# Designing a minibinder for a Sphaerobacter MarR family transcriptional regulator

Target, the MarR family regulator: MAESRDNLIDAVLEQYRRFARAMQRASEPFWRELDLTMAQLRTLFTLAHEGSASIGQVAEAQRVSLPTASHLVERLVQAGLATREEDPADRRRMVVRLTPAGEELVNKIRHGGDRQLRGWLGHLSHDDIAALLRGMTALAIAAERHAPPRDCGEGGGRPPPRPARPLAAAQRTSAETEESED

Starting binder: MSRRSRRIEEFIEFLEEILGDLLFDLRGAAIDFPENGPTPEEIKLYEKMLRIAIDLIEWIEELEQ

Modelled complex:
Amino acid sequence: MAESRDNLIDAVLEQYRRFARAMQRASEPFWRELDLTMAQLRTLFTLAHEGSASIGQVAEAQRVSLPTASHLVERLVQAGLATREEDPADRRRMVVRLTPAGEELVNKIRHGGDRQLRGWLGHLSHDDIAALLRGMTALAIAAERHAPPRDCGEGGGRPPPRPARPLAAAQRTSAETEESED
Amino acid sequence: MSRRSRRIEEFIEFLEEILGDLLFDLRGAAIDFPENGPTPEEIKLYEKMLRIAIDLIEWIEELEQ
Repeated sequence: MAESRDNLIDAVLEQYRRFARAMQRASEPFWRELDLTMAQLRTLFTLAHEGSASIGQVAEAQRVSLPTASHLVERLVQAGLATREEDPADRRRMVVRLTPAGEELVNKIRHGGDRQLRGWLGHLSHDDIAALLRGMTALAIAAERHAPPRDCGEGGGRPPPRPARPLAAAQRTSAETEESED
Repeated sequence: MSRRSRRIEEFIEFLEEILGDLLFDLRGAAIDFPENGPTPEEIKLYEKMLRIAIDLIEWIEELEQ
């Protein structure tokens, strides 16, 4: 009966909302306790991706002055999230890398949700995990089958180009607007 | 594409993964707003998360230039 099917769909949506709330509540203590500026976070992410970086590389990645980059690194060092080391090949060159605490902080940002979900799945019976897999697989297939058409241009089958040029045009327009404001 | 361009693309992908996780958390928080509006403390938390997300978006745009 259509009403029974609609009731089942509504129940699934309600459980999705319950799950989403639980995920968000699990992450709140981490985000609440995070006490780094945007510039410090950018520095942290740069070091995490590169493994190590010079002050010059930090400055370049964030498009800031060398003194500003040095200050950002020093703040992370004082927080115990990074260390400065002399380059064995060039003692005038300093190399910055994350401490284990710095690496763990990045990992919590990147993988905290996955860790939490994996923990919850560990409390489920095998039958419940299998049922969840069946439902999620079917839903993923349905979503892919009924996805809106991609904007691949009128030709189709061609991968879309990167949109770098539209971003540059937007920046020029913003600059012209700011100039004309006064 | 040069090797340096590929390294920038890999960094952008790294940042996009972080942005995706952050936006997923924000969407989860927003589900309850119609029935249980956020407390003042929750508003401050969401503002912090939104500001980080905006900064990541801006940074990715800068890197794509």

Every structure and every effect of a sequence change was inferred by computation; none was measured.

## Around the target's Trp31

The first variant combined D25N, A29M, R51D and W59F. The binder's Asp25 had hydrogen-bonded to the target's Trp31, Ala29 had rested on Gln24, Arg51 had grazed Met38, and Trp59 had contacted Arg42, Phe45 and Ala61. The substitutions were predicted to destabilize the complex severely. No reliable pose emerged, leaving the cause open.

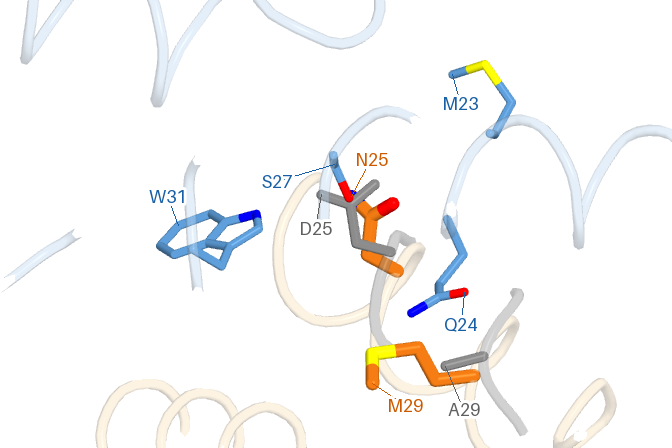
A29M and D25N laid onto the earlier pose near the target's Gln24 and Trp31, with old side chains gray, new ones orange and target residues blue. The close-ups each come from a single predicted structure, whose polar contacts are dashed; only those that persist from model to model count as bonds in the text.

Next came R7A, M49R and E61Y. Arg7 had formed a salt bridge with the target's Glu50, Met49 had lain against Trp31, and Glu61 had lacked a steady partner. Carrying these, the binder was greatly impaired in predicted binding and could not be placed with confidence. Losing the salt bridge or putting charge beside an aromatic ring may have hurt.

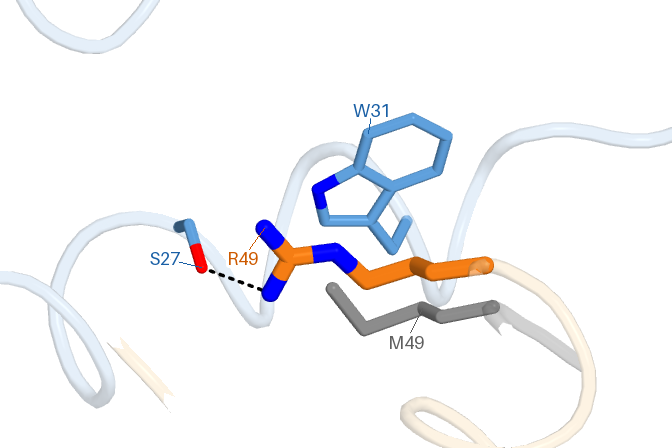
M49R beside the target's Ser27 and Trp31.

E17P, E41M, E42Y and E58V replaced glutamates. Glu17 and Glu41 had paired with the target's Arg110 and Arg32, Glu42 had faced the like-charged Glu28, and Glu58 had brushed Arg42. The set appeared highly detrimental to modelled binding, and the pose was uncertain. Proline, which cannot donate a backbone hydrogen bond, may have disrupted the binder's first helix.

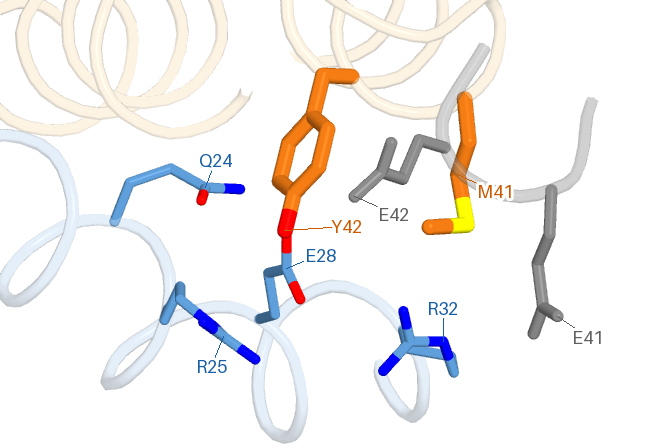
E42Y and E41M laid onto the earlier pose near the target's Glu28 and Arg32.

E41D, I52Y and W59Y altered the second helix, including Ile52, which had nestled among the target's Trp31, Met38 and Leu41. The computed complex was strongly destabilized. Tyr52 added Leu34 and a hydrogen bond to Leu36's backbone, but Asp41 lost the Arg32 salt bridge and Tyr59 left Phe45. Those losses may have outweighed the gains.

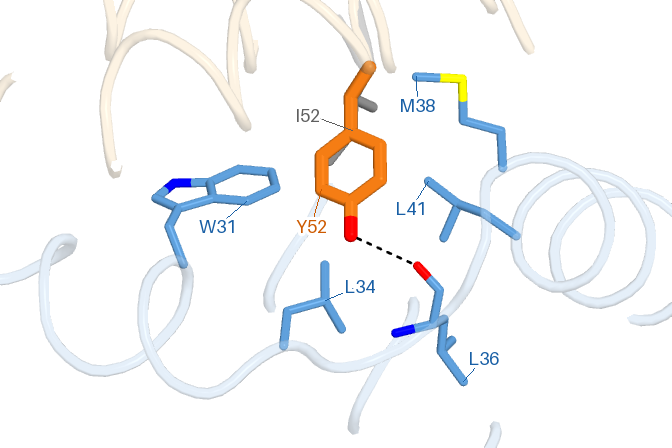
I52Y among the target's Trp31, Leu34, Leu36, Met38 and Leu41.

## The target's His49 and Arg17 flanks

E10D, F14M and E61R followed. Glu10 had skimmed the target's His49, Phe14 had covered Phe45, His49 and Arg110, and Glu61 had been unengaged. Predicted binding was essentially unchanged, and the incumbent, the best design so far, stayed. Met14 kept Phe45 and Arg110, suggesting that a flexible hydrophobic chain could replace the ring.

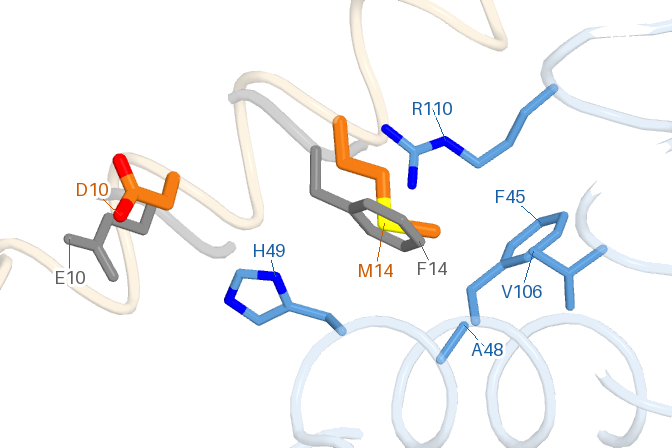
F14M and E10D near the target's Phe45, His49 and Arg110.

Another variant carried F11N, L45W, R51M and I52M. Phe11 had pressed against the target's Phe45, Thr46 and His49, and Leu45 against Glu28, Trp31 and Arg32. The combination appeared very harmful to predicted binding. Met52 kept isoleucine's partners and Met51 remained marginal, but Asn11 retained only His49 and Trp45 only Arg32. Uncovering the target's aromatic rings was a plausible cost.

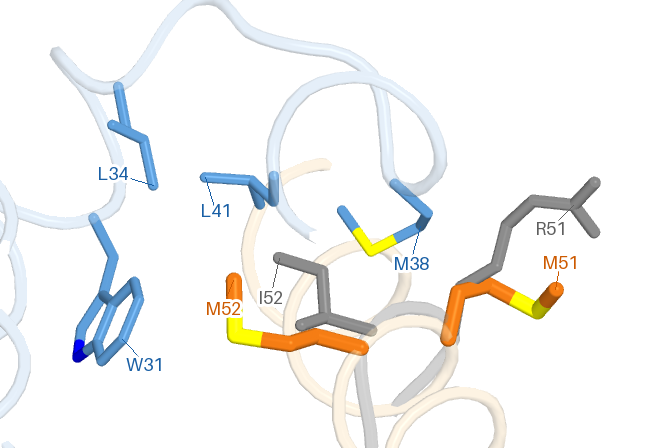
I52M and R51M near the target's Trp31, Met38 and Leu41.

I31L, E42R and E58L changed Ile31, which had leaned on the target's Arg17, and the glutamates near Glu28 and Arg42. They left the complex about as stable in the prediction, and were not kept. Leu31 preserved its contact, while the binder's new Arg42 paired with Glu28 and hydrogen-bonded to Gln24. Turning repulsion into attraction brought no net gain, perhaps because water competes for such interactions.

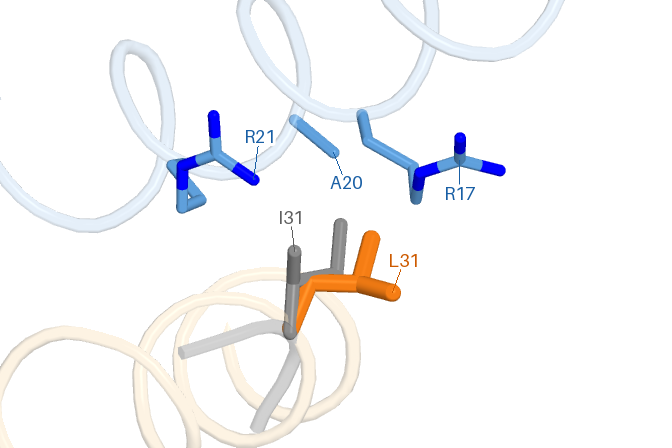
I31L near the target's Arg17, Ala20 and Arg21, with the old binder laid onto the new pose.

E10L, D25Y, I31K and Q65L came next. Asp25 and Ile31 had engaged the target's Trp31 and Arg17, while Glu10 and Gln65 had only grazed His49 and Arg63. This binder was impaired in modelled binding. Tyr25 traded the Trp31 hydrogen bond for packing on Met23 and Gln24. Lys31 found no steady partner, possibly repelled by the nearby arginines.

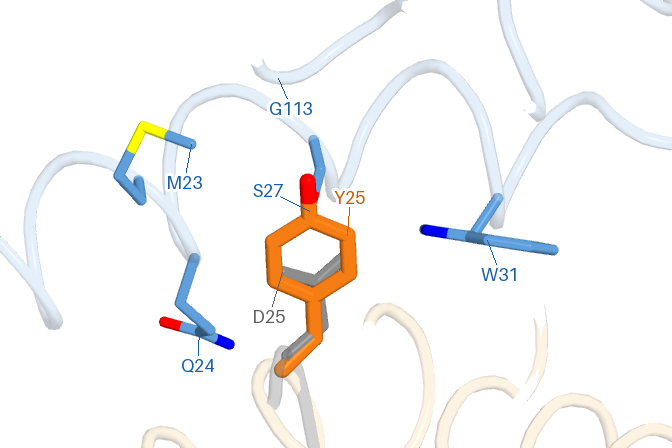
D25Y near the target's Met23, Gln24 and Trp31, with the old binder laid onto the new pose.

F14M was then joined by D21N and I31F. Asp21 had hardly reached the target's Ile109 and Arg110, and Ile31 had touched only Arg17. The trio appeared beneficial to predicted binding and was carried forward as the incumbent. In a shifted pose, Asn21 hydrogen-bonded to the backbone of Ile109 and Arg110, and Phe31 spread across Tyr16, Arg17, Ala20 and Arg21. Since F14M had appeared in a neutral variant, the new amide and broader ring were the likelier contributors.

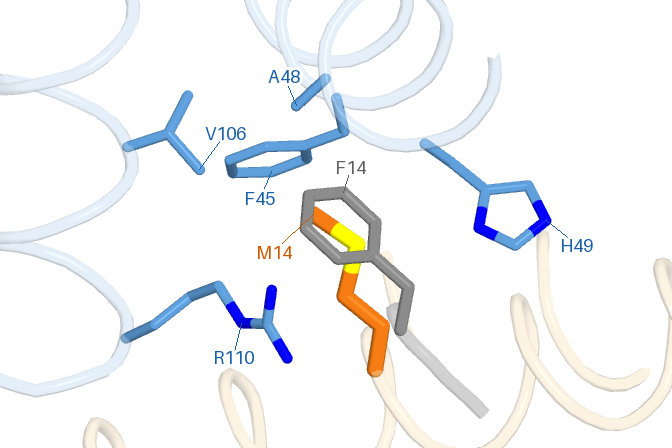
F14M near the target's Phe45, His49 and Arg110.

## The target's Phe45 and Trp31 faces

D25N, I52Y and W59Y were tried on this incumbent, where Asp25 had bonded to the target's Ser27 and Trp31, Ile52 had met Trp31, Met38 and Leu41, and Trp59 had met Arg42 and Phe45. They sharply destabilized the modelled complex. The pose moved, Asn25 switched to Gln24, and Tyr52 again reached Leu34 and Leu36. Tyr59 bonded to Thr46 but once more left Phe45, suggesting that its smaller ring system could not stand in for tryptophan.

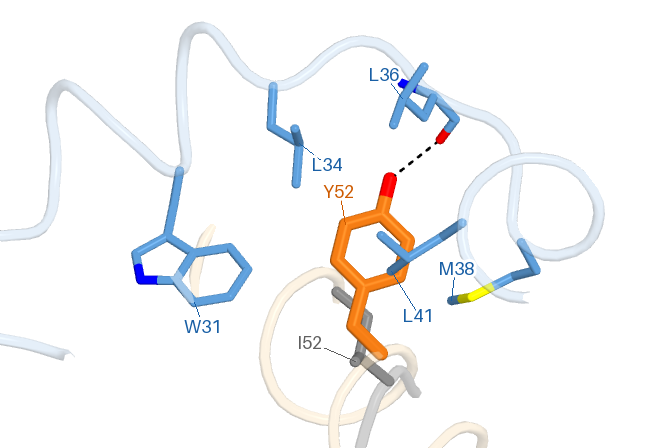
I52Y among the target's Trp31, Leu34, Leu36, Met38 and Leu41.

Of the residues changed by F11M, E16K and L63D, only Phe11 had held steady contacts, with the target's Phe45 and His49. The binder was heavily impaired in predicted binding, and no dependable pose formed. Losing the ring was one possible cause; another was Asp63, since aspartate supports helices poorly.

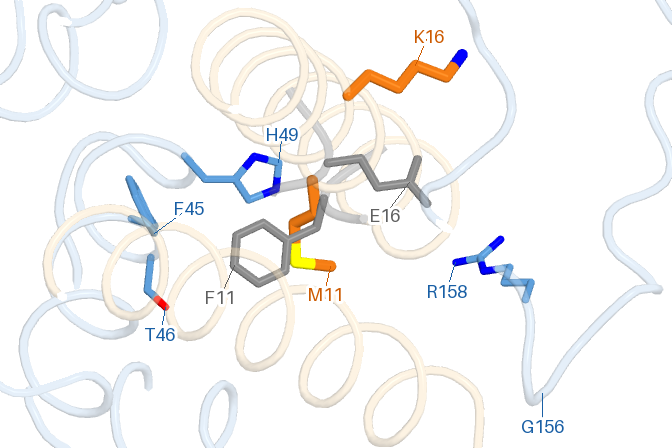
F11M and E16K with the target's Phe45, Thr46, His49 and Arg158.

R7Q, N21M and M49W replaced Arg7, which had engaged the target's His49 and Glu50, Asn21 with its backbone bonds, and Met49 beside Trp31. They appeared detrimental to computed binding. Trp49 added Gln24 and Glu28, but the Glu50 salt bridge, Asn21's bonds and Asp25's bond to Trp31 all disappeared. The extra packing apparently did not repay these polar losses.

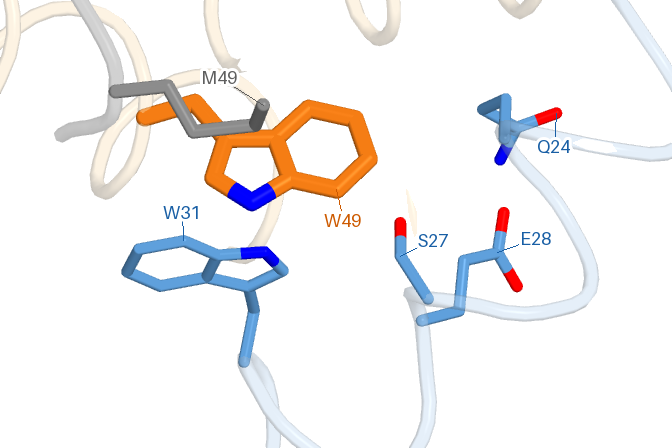
M49W near the target's Gln24, Glu28 and Trp31.

F11Y, E16K, D25N and W59Y revisited the rings on the target's Phe45, the unengaged Glu16, and Asp25 beside Ser27 and Trp31. The complex was predicted to be less stable. In a shifted pose, both tyrosines hydrogen-bonded to Thr46, and Tyr11 kept its packing. Asn25 lost Trp31 and Tyr59 lost Phe45, making them the stronger suspects.

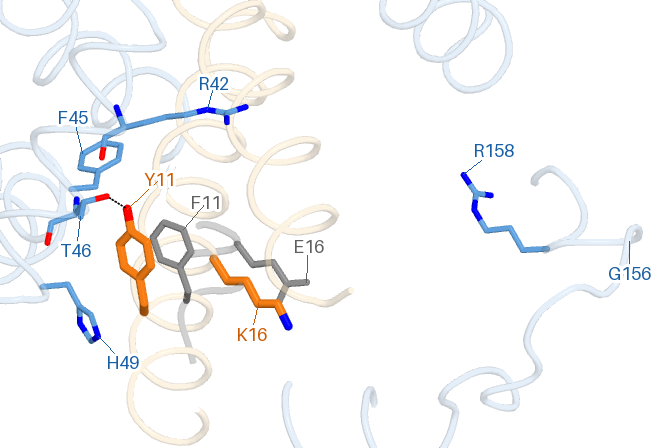
F11Y and E16K with the target's Phe45, Thr46, His49 and Arg158.

M14I, D25Y and E58R followed. Met14 had touched the target's Phe45 and Arg110, Asp25 had bonded to Ser27 and Trp31, and Glu58 had been free. Predicted binding was impaired. Ile14 lost Phe45, while Tyr25 spread over Gln24, Ser27, Glu28 and Trp31. Its bulk may have driven the accompanying shift, in which the binder's Ile52 parted from Trp31.

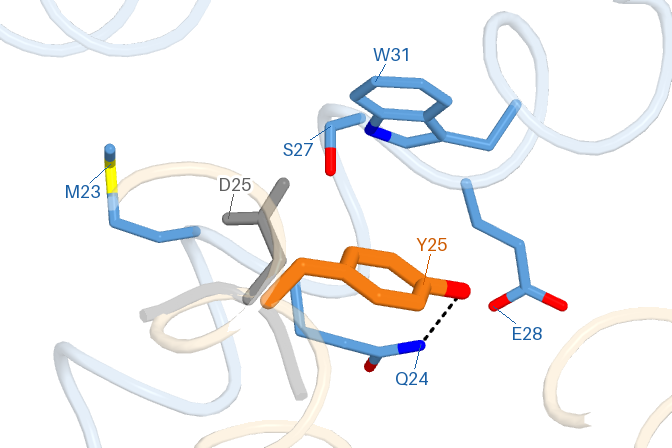
D25Y near the target's Gln24, Ser27, Glu28 and Trp31.

R7E, E10M, F11T and E16Y remodelled the start of the first helix, where Arg7 had paired with the target's Glu50 and Phe11 had covered Phe45 and His49. They appeared severely detrimental to modelled binding. Met10 gained packing on His49, but Glu7 faced a like charge, Thr11 scarcely made contact, and the binder's Leu15 and Leu56 slipped off Phe45. Repulsion and lost packing probably acted together.

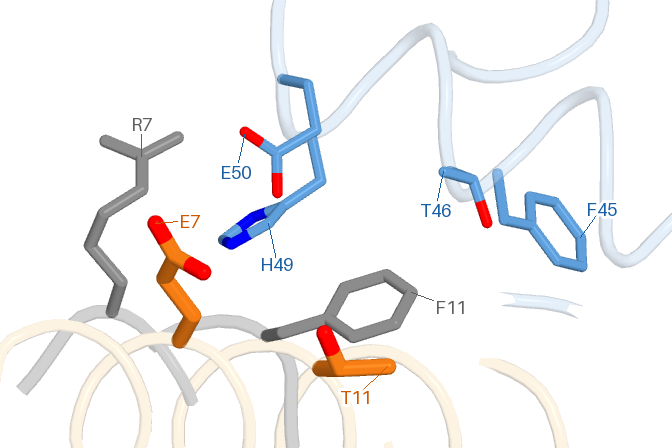
R7E and F11T near the target's Phe45, His49 and Glu50.

G28L, A29L, E41D and I52W mostly enlarged side chains. Gly28 had skimmed the target's Ala20, Arg21 and Gln24, Ala29 had rested on Gln24, Glu41 had no steady partner, and Ile52 had met Trp31, Met38 and Leu41. The substitutions were predicted to stabilize the complex, giving a new incumbent. The pose shifted, with Leu28 on Met23 and Gln24, Leu29 on Glu28, and Trp52 adding Leu34. Greater nonpolar burial probably helped, though no substitution was isolated, and Tyr52 had also reached Leu34 in variants that fared badly.

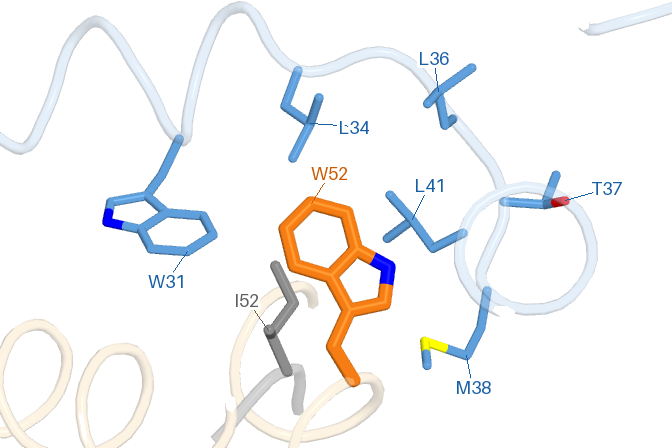
I52W among the target's Trp31, Leu34, Met38 and Leu41.

F11L, L15S, L22K and L45N changed Phe11 and Leu15, which had lain on the target's Phe45, and Leu22 and Leu45, which had lain on Trp31. The binder was greatly impaired in predicted binding, with no trustworthy pose. Thinning the hydrophobic cover of both rings at once was the likely reason.

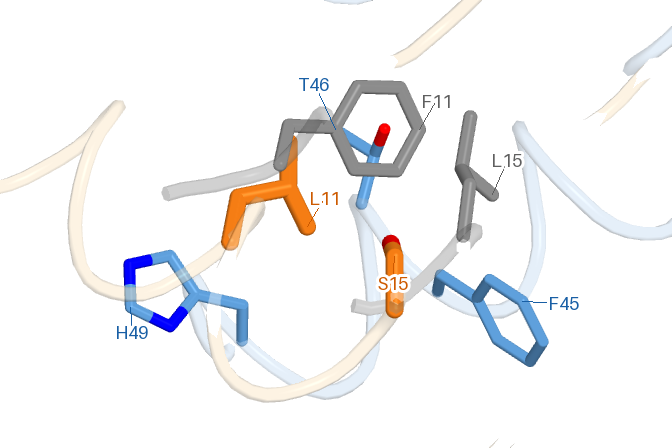
F11L and L15S near the target's Phe45, Thr46 and His49.

## The whole interface

The best design carried F14M, D21N, G28L, A29L, I31F, E41D and I52W, and its predicted interface was confident.

Final binder: MSRRSRRIEEFIEMLEEILGNLLFDLRLLAFDFPENGPTPDEIKLYEKMLRWAIDLIEWIEELEQ

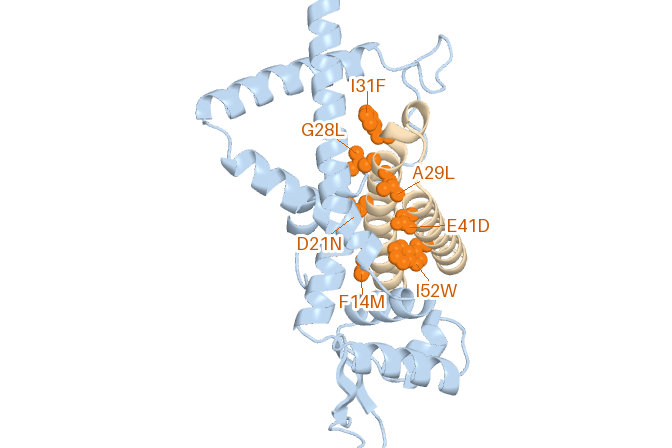
The final complex, with the target pale blue, the binder pale orange and side chains differing from the start as orange spheres.

The predictions favored hydrophobic cover for two target rings: the binder's Phe11, Met14, Leu15, Ile18, Leu56 and Trp59 around Phe45, and Leu22, Leu45, Met49 and Trp52 around Trp31. Leucines at binder positions 28 and 29 and phenylalanine at 31 extended the packing along the target's helix from Tyr16 to Glu28.

The favored polar contacts joined the binder's Arg7 to the target's Glu50, Asn21 to Ile109's backbone, and Asp25 to Trp31. Acidic binder residues at 17, 32, 35, 55 and 62 met the target's Arg110, Arg21 and Arg42.

Every variant that replaced the binder's Arg7, Phe11, Asp25 or Trp59 fared worse, though always alongside other substitutions. The predictions thus favored keeping these residues, and avoiding small or polar replacements in the hydrophobic patches and like charges facing each other at positions 7 and 31.